# Reshaping a Three-Helix Binder on a MarR-Family Regulator

The target is a DNA-binding transcriptional regulator of the MarR family from Streptomyces. The chosen site poses a mixed chemical problem: greasy side chains lie close to charged ones of both signs, so a binder must fill the oily patches and also answer the charges. Structures and binding effects alike are computed here; nothing has been measured.

Target sequence: MNDSAKPLSPDDLGHRVSEVFDLIGALYRRGLRKLEQGEEVEGVSVGVRSVLVLLHRYGPMTVPQMGRVMALTRQFVQRMVNDALARGWAEATVNPAHQRSSLIRITDEGEAVITAILAREHALNRQVGGELTEDELRACVRVLKEMLRTFDHVETD

Starting binder: SEELRKEVDKILDEAKEFKKRLRKLVSPEAFREELDIQYKRFMKKVEKAEKQFDSGKISGAKALFKIRILANAFQGRMLSLLL

In silico complex, binder last:
Amino acid sequence: MNDSAKPLSPDDLGHRVSEVFDLIGALYRRGLRKLEQGEEVEGVSVGVRSVLVLLHRYGPMTVPQMGRVMALTRQFVQRMVNDALARGWAEATVNPAHQRSSLIRITDEGEAVITAILAREHALNRQVGGELTEDELRACVRVLKEMLRTFDHVETD
Amino acid sequence: SEELRKEVDKILDEAKEFKKRLRKLVSPEAFREELDIQYKRFMKKVEKAEKQFDSGKISGAKALFKIRILANAFQGRMLSLLL
């Protein structure tokens, strides 16, 4: 196993990448099953977390910019942003560079909210048991990032 | 080829069922409209991949790979809005 650092053969790599995508699909379908069990549905803020994550990660953005990153319609993104604005978690400012679109930025209250959400998610993720190591998870993240870069027909690049 | 068709059909059936169940789960009409739009966009890209396969531009294995990625992207995009 010391040679686990060597690149896999093209055929072995292809098999392993396919396995990863199969598992990703299964995780999404299990996630839907958990939501259907009614545990989170009535309390769910549709898309507000996604808006806050983008603003937290990338700083101020316009609605069209968020729509391109999320690959969602501008109309739907606007509704999600309106929900964040109404809660005081985001604010709109005049955008001198984009006179047709307000620049949306996260507020201090919004930062507190998304930080708490992410902390709660990290606490739940720590319940994933077993013998997983830091190196294994870091490798998994690196692999997923590489796959995202090569996913050309569903990504913006 | 029949095995490949069965795998593609399974992926498409799962995505369709995912869309139907998610649509029932979430009541806001704006979300349902967006879900319908995203499903149509997903299926349009699947049709493109199938045409590329039918014309010989890509292998069956490549078409299956693309369709699997498209289905995952659709499901993940919509599910992430509820997390």

On the target, Phe21, Leu32 and Leu35 offer greasy surface, while Asp22, Arg29 and Glu36 bring charge. Phe76 and Leu72 form another oily area beside the polar Thr73. The binder meets all this with three helices. Each mutant below is compared with the parent, the best design so far.

## 1. Arg41Met, Arg68Ala and Leu81Arg

In the parent, binder Arg68 forms a salt bridge with target Asp22 and rests on Phe21. Leu81 sits among Leu72, Phe76 and Met80, and its backbone bonds to that of Gly47. Arg41 only grazes Ala71 and Thr73.

The triple mutant is predicted to be strongly damaging, so the parent stays. The model no longer places the binder confidently. A likely reason is charge: Arg81 enters a greasy pocket while Ala68 leaves Asp22 unpaired.

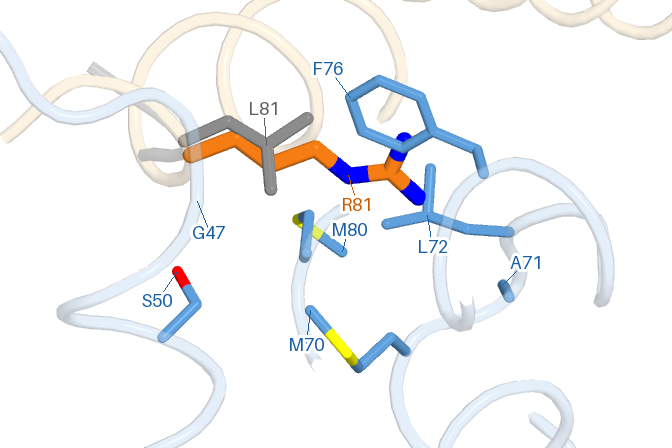
Leu81Arg laid onto the parent's pose, with the old side chain gray, the new one orange and target residues including Leu72, Phe76 and Met80 blue. Each close-up shows one of several predicted models, with close polar atoms joined by dashes; the description keeps to bonds found in a majority of the models.

## 2. Glu34Leu, Ala73Leu and Leu82Lys

Binder Glu34 hydrogen-bonds to the side chain and backbone of target Thr73, and also touches Leu72 and Phe76. Leu82 lies against Leu35 and Val46. Ala73 has no steady contact.

This mutant is a far poorer predicted binder, and the parent is kept. No reliable placement survives. Leu34 cannot hydrogen-bond to Thr73 through its side chain, and Lys82 brings charge to a greasy spot; either could contribute.

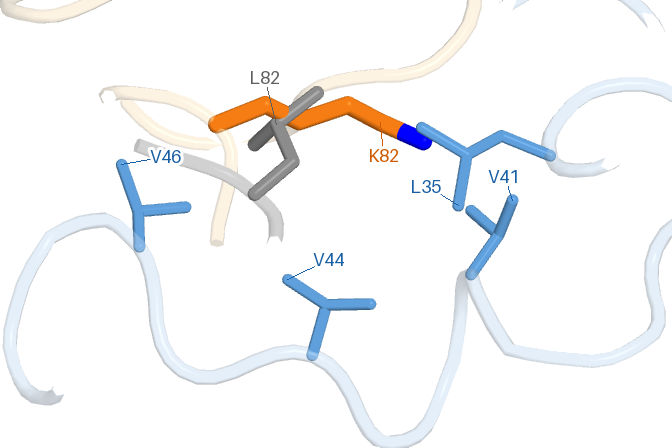
Leu82Lys laid onto the parent's pose, beside target Leu35, Val41, Val44 and Val46.

## 3. Glu34Lys, Phe65Trp and Leu82Pro

Glu34 and Leu82 change again, from the same contacts as before. The third swap enlarges binder Phe65, which rests on target Val17 and Phe21.

The predicted effect is strongly negative; the parent is unchanged. The binding pose again becomes uncertain. Proline is a poor fit within a helix, so Leu82Pro may disturb the binder itself, though the swaps cannot be separated.

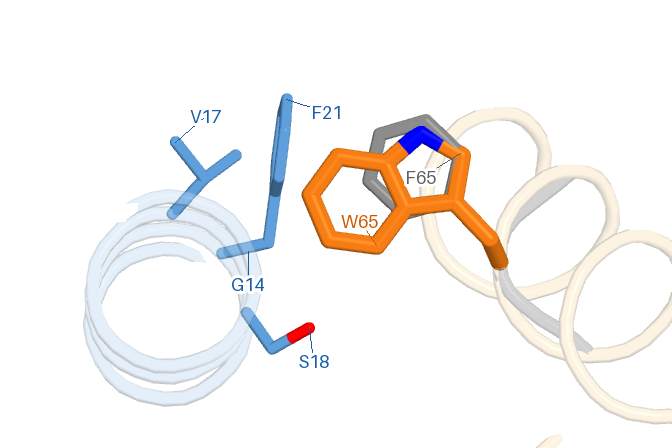
Phe65Trp laid onto the parent's pose, near target Gly14, Val17, Ser18 and Phe21.

## 4. Phe65Leu, Arg68Lys and Gln75Glu

Here Phe65 shrinks but stays greasy, and Arg68 keeps its positive charge opposite Asp22. Gln75, which lies against target Tyr28, becomes negative.

Mild as these swaps look, the mutant is predicted to be highly deleterious, and the parent carries on. The model gives no dependable contacts for the new side chains, and the parent's contacts do not explain so large a loss.

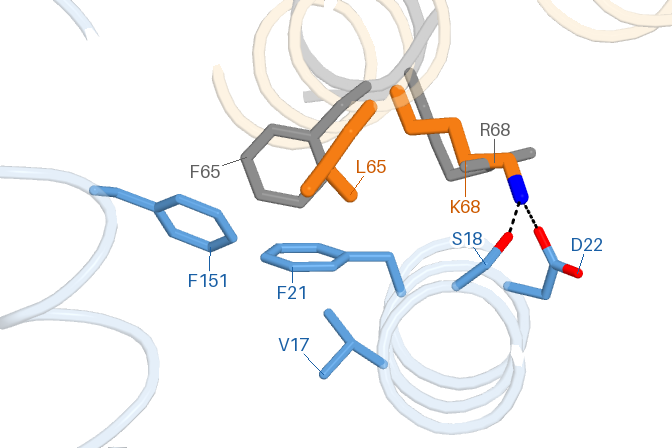
Arg68Lys and Phe65Leu, with target Val17, Ser18, Phe21, Asp22 and Phe151.

## 5. Gln38His, Asn72His and Arg77Trp

Two of these binder side chains hydrogen-bond to target backbone: Gln38 to Ala71 and Asn72 to Phe21. Gln38 also touches Leu72, and Asn72 touches Ile24. Arg77 lies along Ala71 and Leu72.

The combination is predicted to be severely damaging, leaving the parent in place. Its pose is not trustworthy. The bulkier, differently shaped rings may fail to preserve the polar contacts, but no single swap can be blamed.

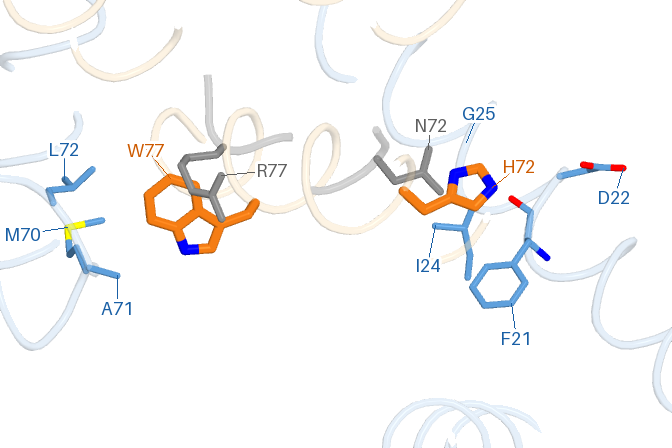
Asn72His and Arg77Trp, with target Phe21, Asp22, Ile24, Gly25, Met70, Ala71 and Leu72.

## 6. Ile69Val and Ser80Gly

Binder Ile69 fits against target Phe21 and Phe151. Ser80 hydrogen-bonds to Ser50 through its own backbone, so its side chain is not what makes that bond.

The double mutant is a poorer predicted binder, and the parent remains. Val69 keeps Phe21 but loses Phe151, as might be expected of a smaller side chain. Gly80 retains its backbone bond, and Lys48 gains one to the backbone of Asp157, evidently without making up the deficit.

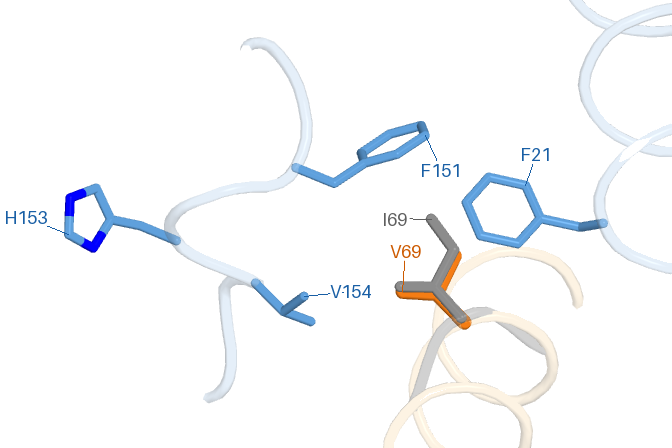
Ile69Val, with target Phe21, Phe151, His153 and Val154.

## 7. Leu25Glu, Phe65Leu and Ser80Ala

Binder Leu25 nestles against target Leu35, Val41 and the side chain of Glu36. Phe65 touches Val17 and Phe21, and Ser80 makes its backbone bond to Ser50.

The predicted effect is strongly negative, so the parent is retained. Confidence in the complex disappears. Glu25 would place a negative charge near Glu36 and against greasy neighbors, a plausible source of trouble.

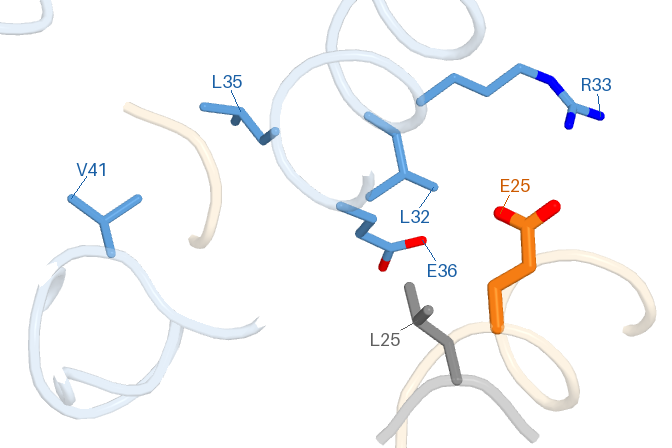
Leu25Glu, with target Leu32, Arg33, Leu35, Glu36 and Val41.

## 8. Arg21Asp, Ala73Phe and Leu83Tyr

Binder Arg21 pairs with target Glu36 in a salt bridge. Ala73 has no steady contact, while Leu83 lightly meets Arg49 and Glu121.

This mutant is predicted to be profoundly deleterious, and the parent holds its place. The model cannot settle on a pose. Asp21 turns an attraction to Glu36 into a likely repulsion, although the two larger aromatic side chains may matter too.

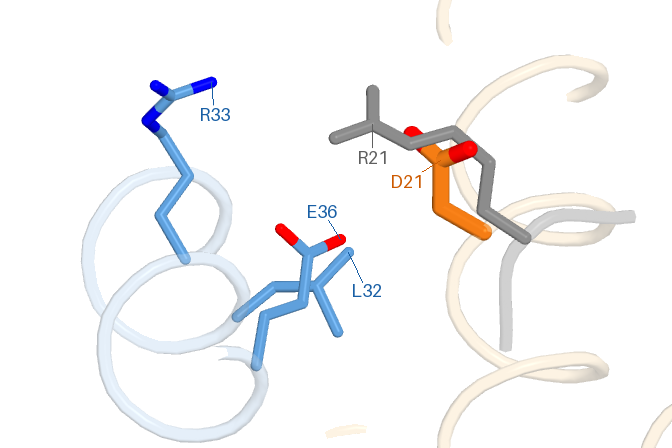
Arg21Asp, with target Leu32, Arg33 and Glu36.

## 9. Phe31Tyr, Phe65Leu and Arg68Lys

The pair at 65 and 68 returns, now joined by Phe31Tyr. Binder Phe31 lies against target Val46 and Phe76; Phe65 and Arg68 start from the contacts already described.

The predicted effect is positive, and this mutant becomes the new parent. Tyr31 keeps both contacts, Leu65 keeps Phe21 but not Val17, and Lys68 retains the Asp22 salt bridge while gaining a hydrogen bond to Ser18. Leu22 loses Leu32. Conserving charge and greasy contact may help, but the gain belongs to the set.

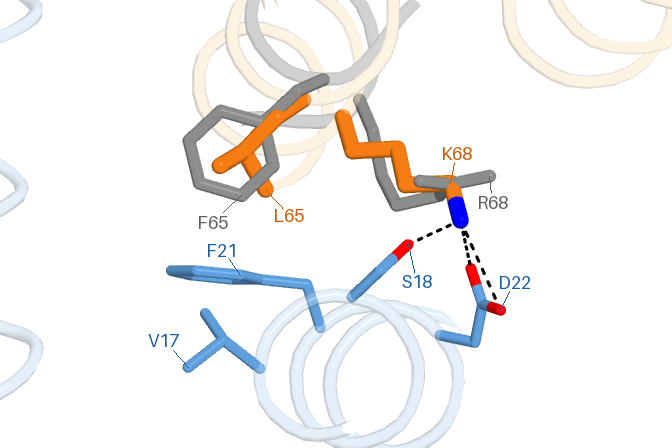
Arg68Lys and Phe65Leu, with target Val17, Ser18, Phe21 and Asp22.

## 10. Leu25Lys, Arg77Trp and Leu81Tyr

In the new parent, Leu25 touches target Leu35 and Glu36. Arg77 now hydrogen-bonds to the backbone of Ala71 as well as resting on Leu72, and Leu81 keeps its place among Leu72, Phe76 and Met80.

The mutant is a far poorer predicted binder; the parent is not replaced. Its placement is unreliable. Trp77 lacks the charge of arginine and Lys25 adds charge beside Leu35, so polarity is mismatched at both positions.

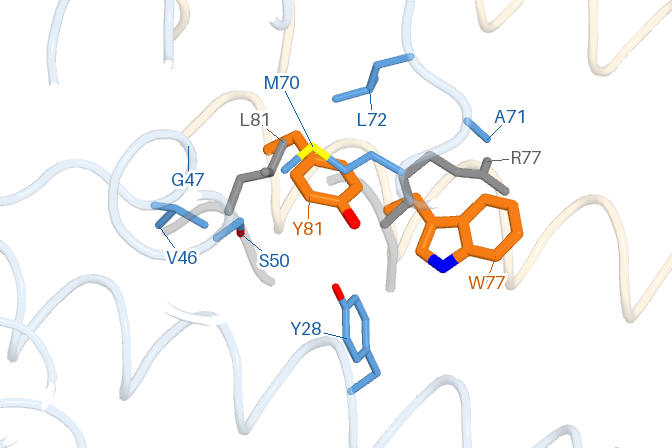
Leu81Tyr and Arg77Trp, with target Tyr28, Val46, Gly47, Ser50, Met70, Ala71 and Leu72.

## 11. Glu14Gln, Lys66Arg and Leu81Met

Binder Glu14 forms a salt bridge with target Arg29. Lys66 only brushes Asp157, and Leu81 occupies its greasy pocket.

This set is predicted to be strongly damaging, and the parent survives. The modelled complex loses its definition. Gln14 is neutral and cannot keep the salt bridge; by contrast, Met81 is still greasy, so polarity does not explain any harm there.

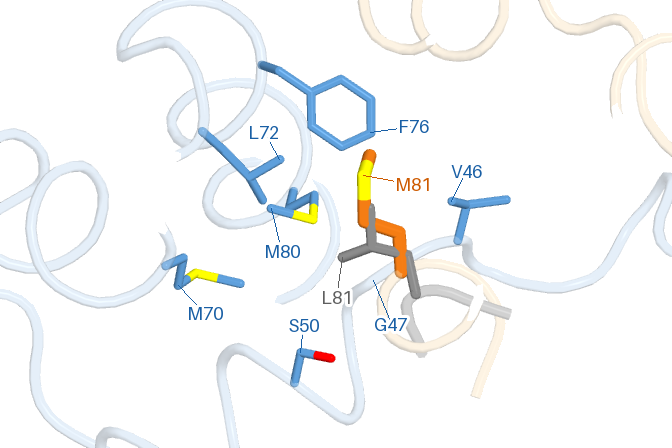
Leu81Met laid onto the parent's pose, near target Val46, Gly47, Ser50, Met70, Leu72, Phe76 and Met80.

## 12. Arg21Ser, Glu34Gly and Leu79Ile

Arg21 pairs with target Glu36, and Glu34 hydrogen-bonds to Thr73. Binder Leu79 lies against Tyr28, Gly31 and Leu32.

The predicted effect is severely negative, so the parent stands. No firm pose emerges. Ser21 lacks the charge to pair with Glu36, and Gly34 has no side chain to reach Thr73, which together may cost more than the subtle change at 79.

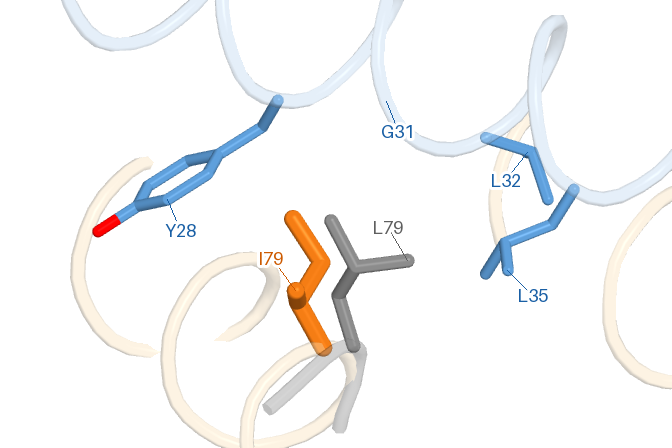
Leu79Ile laid onto the parent's pose, near target Tyr28, Gly31, Leu32 and Leu35.

## 13. Glu14Val, Ile69Gln and Arg77Glu

These swaps alter the salt bridge to target Arg29, the greasy contact with Phe21 and Phe151, and the contacts of Arg77 with Ala71 and Leu72.

Together they are predicted to be highly deleterious, and the parent is kept. The model cannot place the mutant with confidence. Each swap reverses or removes the local character, whether charge or greasiness, so the combined mismatch is a reasonable suspect.

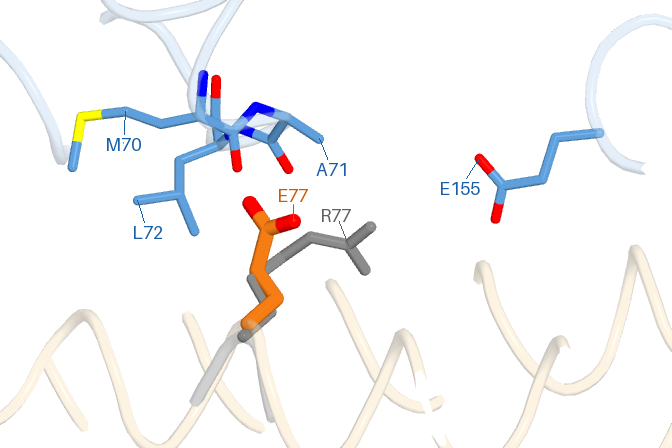
Arg77Glu laid onto the parent's pose, near target Met70, Ala71, Leu72 and Glu155.

## 14. Arg21Met, Leu25Met and Leu83Ile

Arg21 again gives up its partner, target Glu36. Leu25 touches Leu35 and Glu36, and Leu83 makes slight contact with Arg49.

The mutant is a much poorer predicted binder, leaving the parent untouched. Its interface cannot be read reliably. Met21 has no charge to offer Glu36, the clearest chemical loss, since the other two swaps remain greasy.

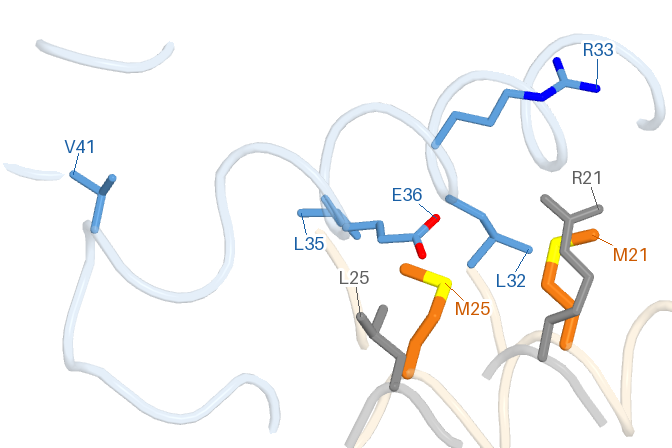
Leu25Met and Arg21Met, with target Leu32, Arg33, Leu35, Glu36 and Val41.

## 15. Pro28Asp and Leu82Val

Binder Pro28, in a loop, scarcely meets target Val46. Leu82 rests on Leu35, Val41 and Val46.

This mutant is predicted to be advantageous and becomes the parent. Asp28 now settles against Val46, while the smaller Val82 keeps only Val46. Elsewhere, Leu22 regains Leu32, Leu70 meets Val154, and Lys45 hydrogen-bonds to the backbone of Glu155. These added contacts may outweigh those lost at 82, but the two swaps are not separated.

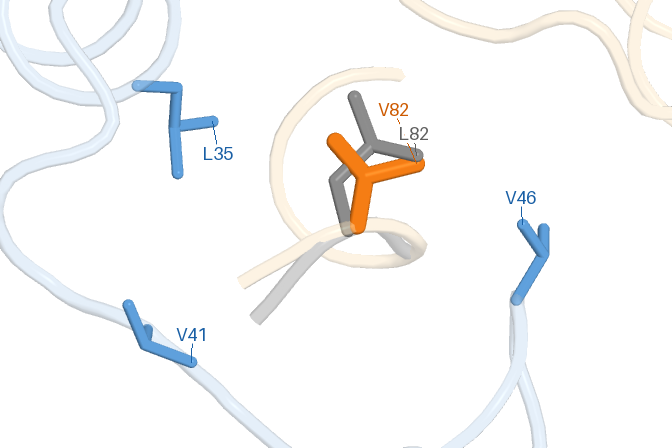
Leu82Val, with target Leu35, Val41 and Val46.

## 16. Leu70Phe, Ala71Gly and Gln75Glu

Binder Leu70 touches target Val154 and Glu155, Gln75 lies against Tyr28, and Ala71 of the binder has no steady contact.

The set is predicted to be neutral, so the parent is carried forward without it. Phe70 keeps Val154 but loses Glu155, and Ala73 also loses Glu155. Glu75 trades Tyr28 for a salt bridge with the oppositely charged Arg29. Gains and losses may roughly cancel.

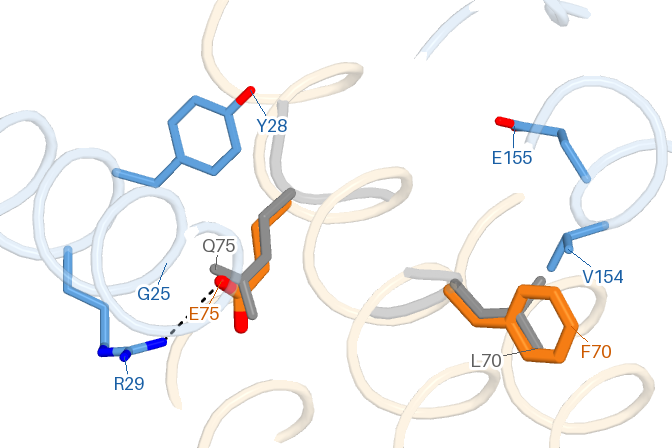
Gln75Glu and Leu70Phe, with target Gly25, Tyr28, Arg29, Val154 and Glu155.

## The final design

The best design is the parent from mutant 15, carrying Phe31Tyr, Phe65Leu, Arg68Lys, Pro28Asp and Leu82Val. It is a far better predicted binder than the start, with a confidently modelled interface.

Final binder: SEELRKEVDKILDEAKEFKKRLRKLVSDEAYREELDIQYKRFMKKVEKAEKQFDSGKISGAKALLKIKILANAFQGRMLSLVL

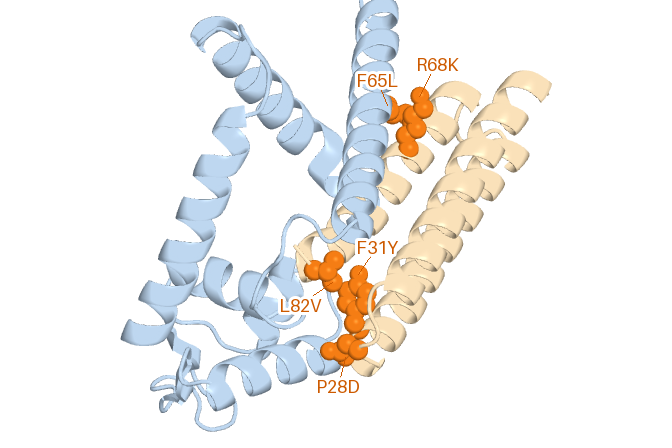
The whole final complex, target pale blue and binder pale orange, with the side chains that differ from the start as orange spheres.

## What this target wants from a binder

The predictions favor matching charge with charge. Binder Glu14 faces target Arg29, Arg21 faces Glu36, and a positive residue at 68 faces Asp22. Every set that removes one of these charges fares far worse, though always alongside other swaps. Lysine at 68 appears in both a losing and a winning set, so it is compatible with good predicted binding but not sufficient for it.

Glu34 is worth keeping for Thr73, and Arg77 for Ala71 and Leu72; all sets changing either do badly. Gln38 and Asn72 also reach target backbone, but were tested only together.

Greasy side chains suit positions 25, 69, 79 and 81. Charge at 25 or 81, or a polar residue at 69, is best avoided. Even greasy replacements there occur only in losing sets, so the original residues are the safer choice. Position 82 accepts valine in a winning set, while lysine and proline appear only in losing ones. Tyrosine at 31 and leucine at 65 are likewise compatible with improvement, but their separate contributions remain unknown.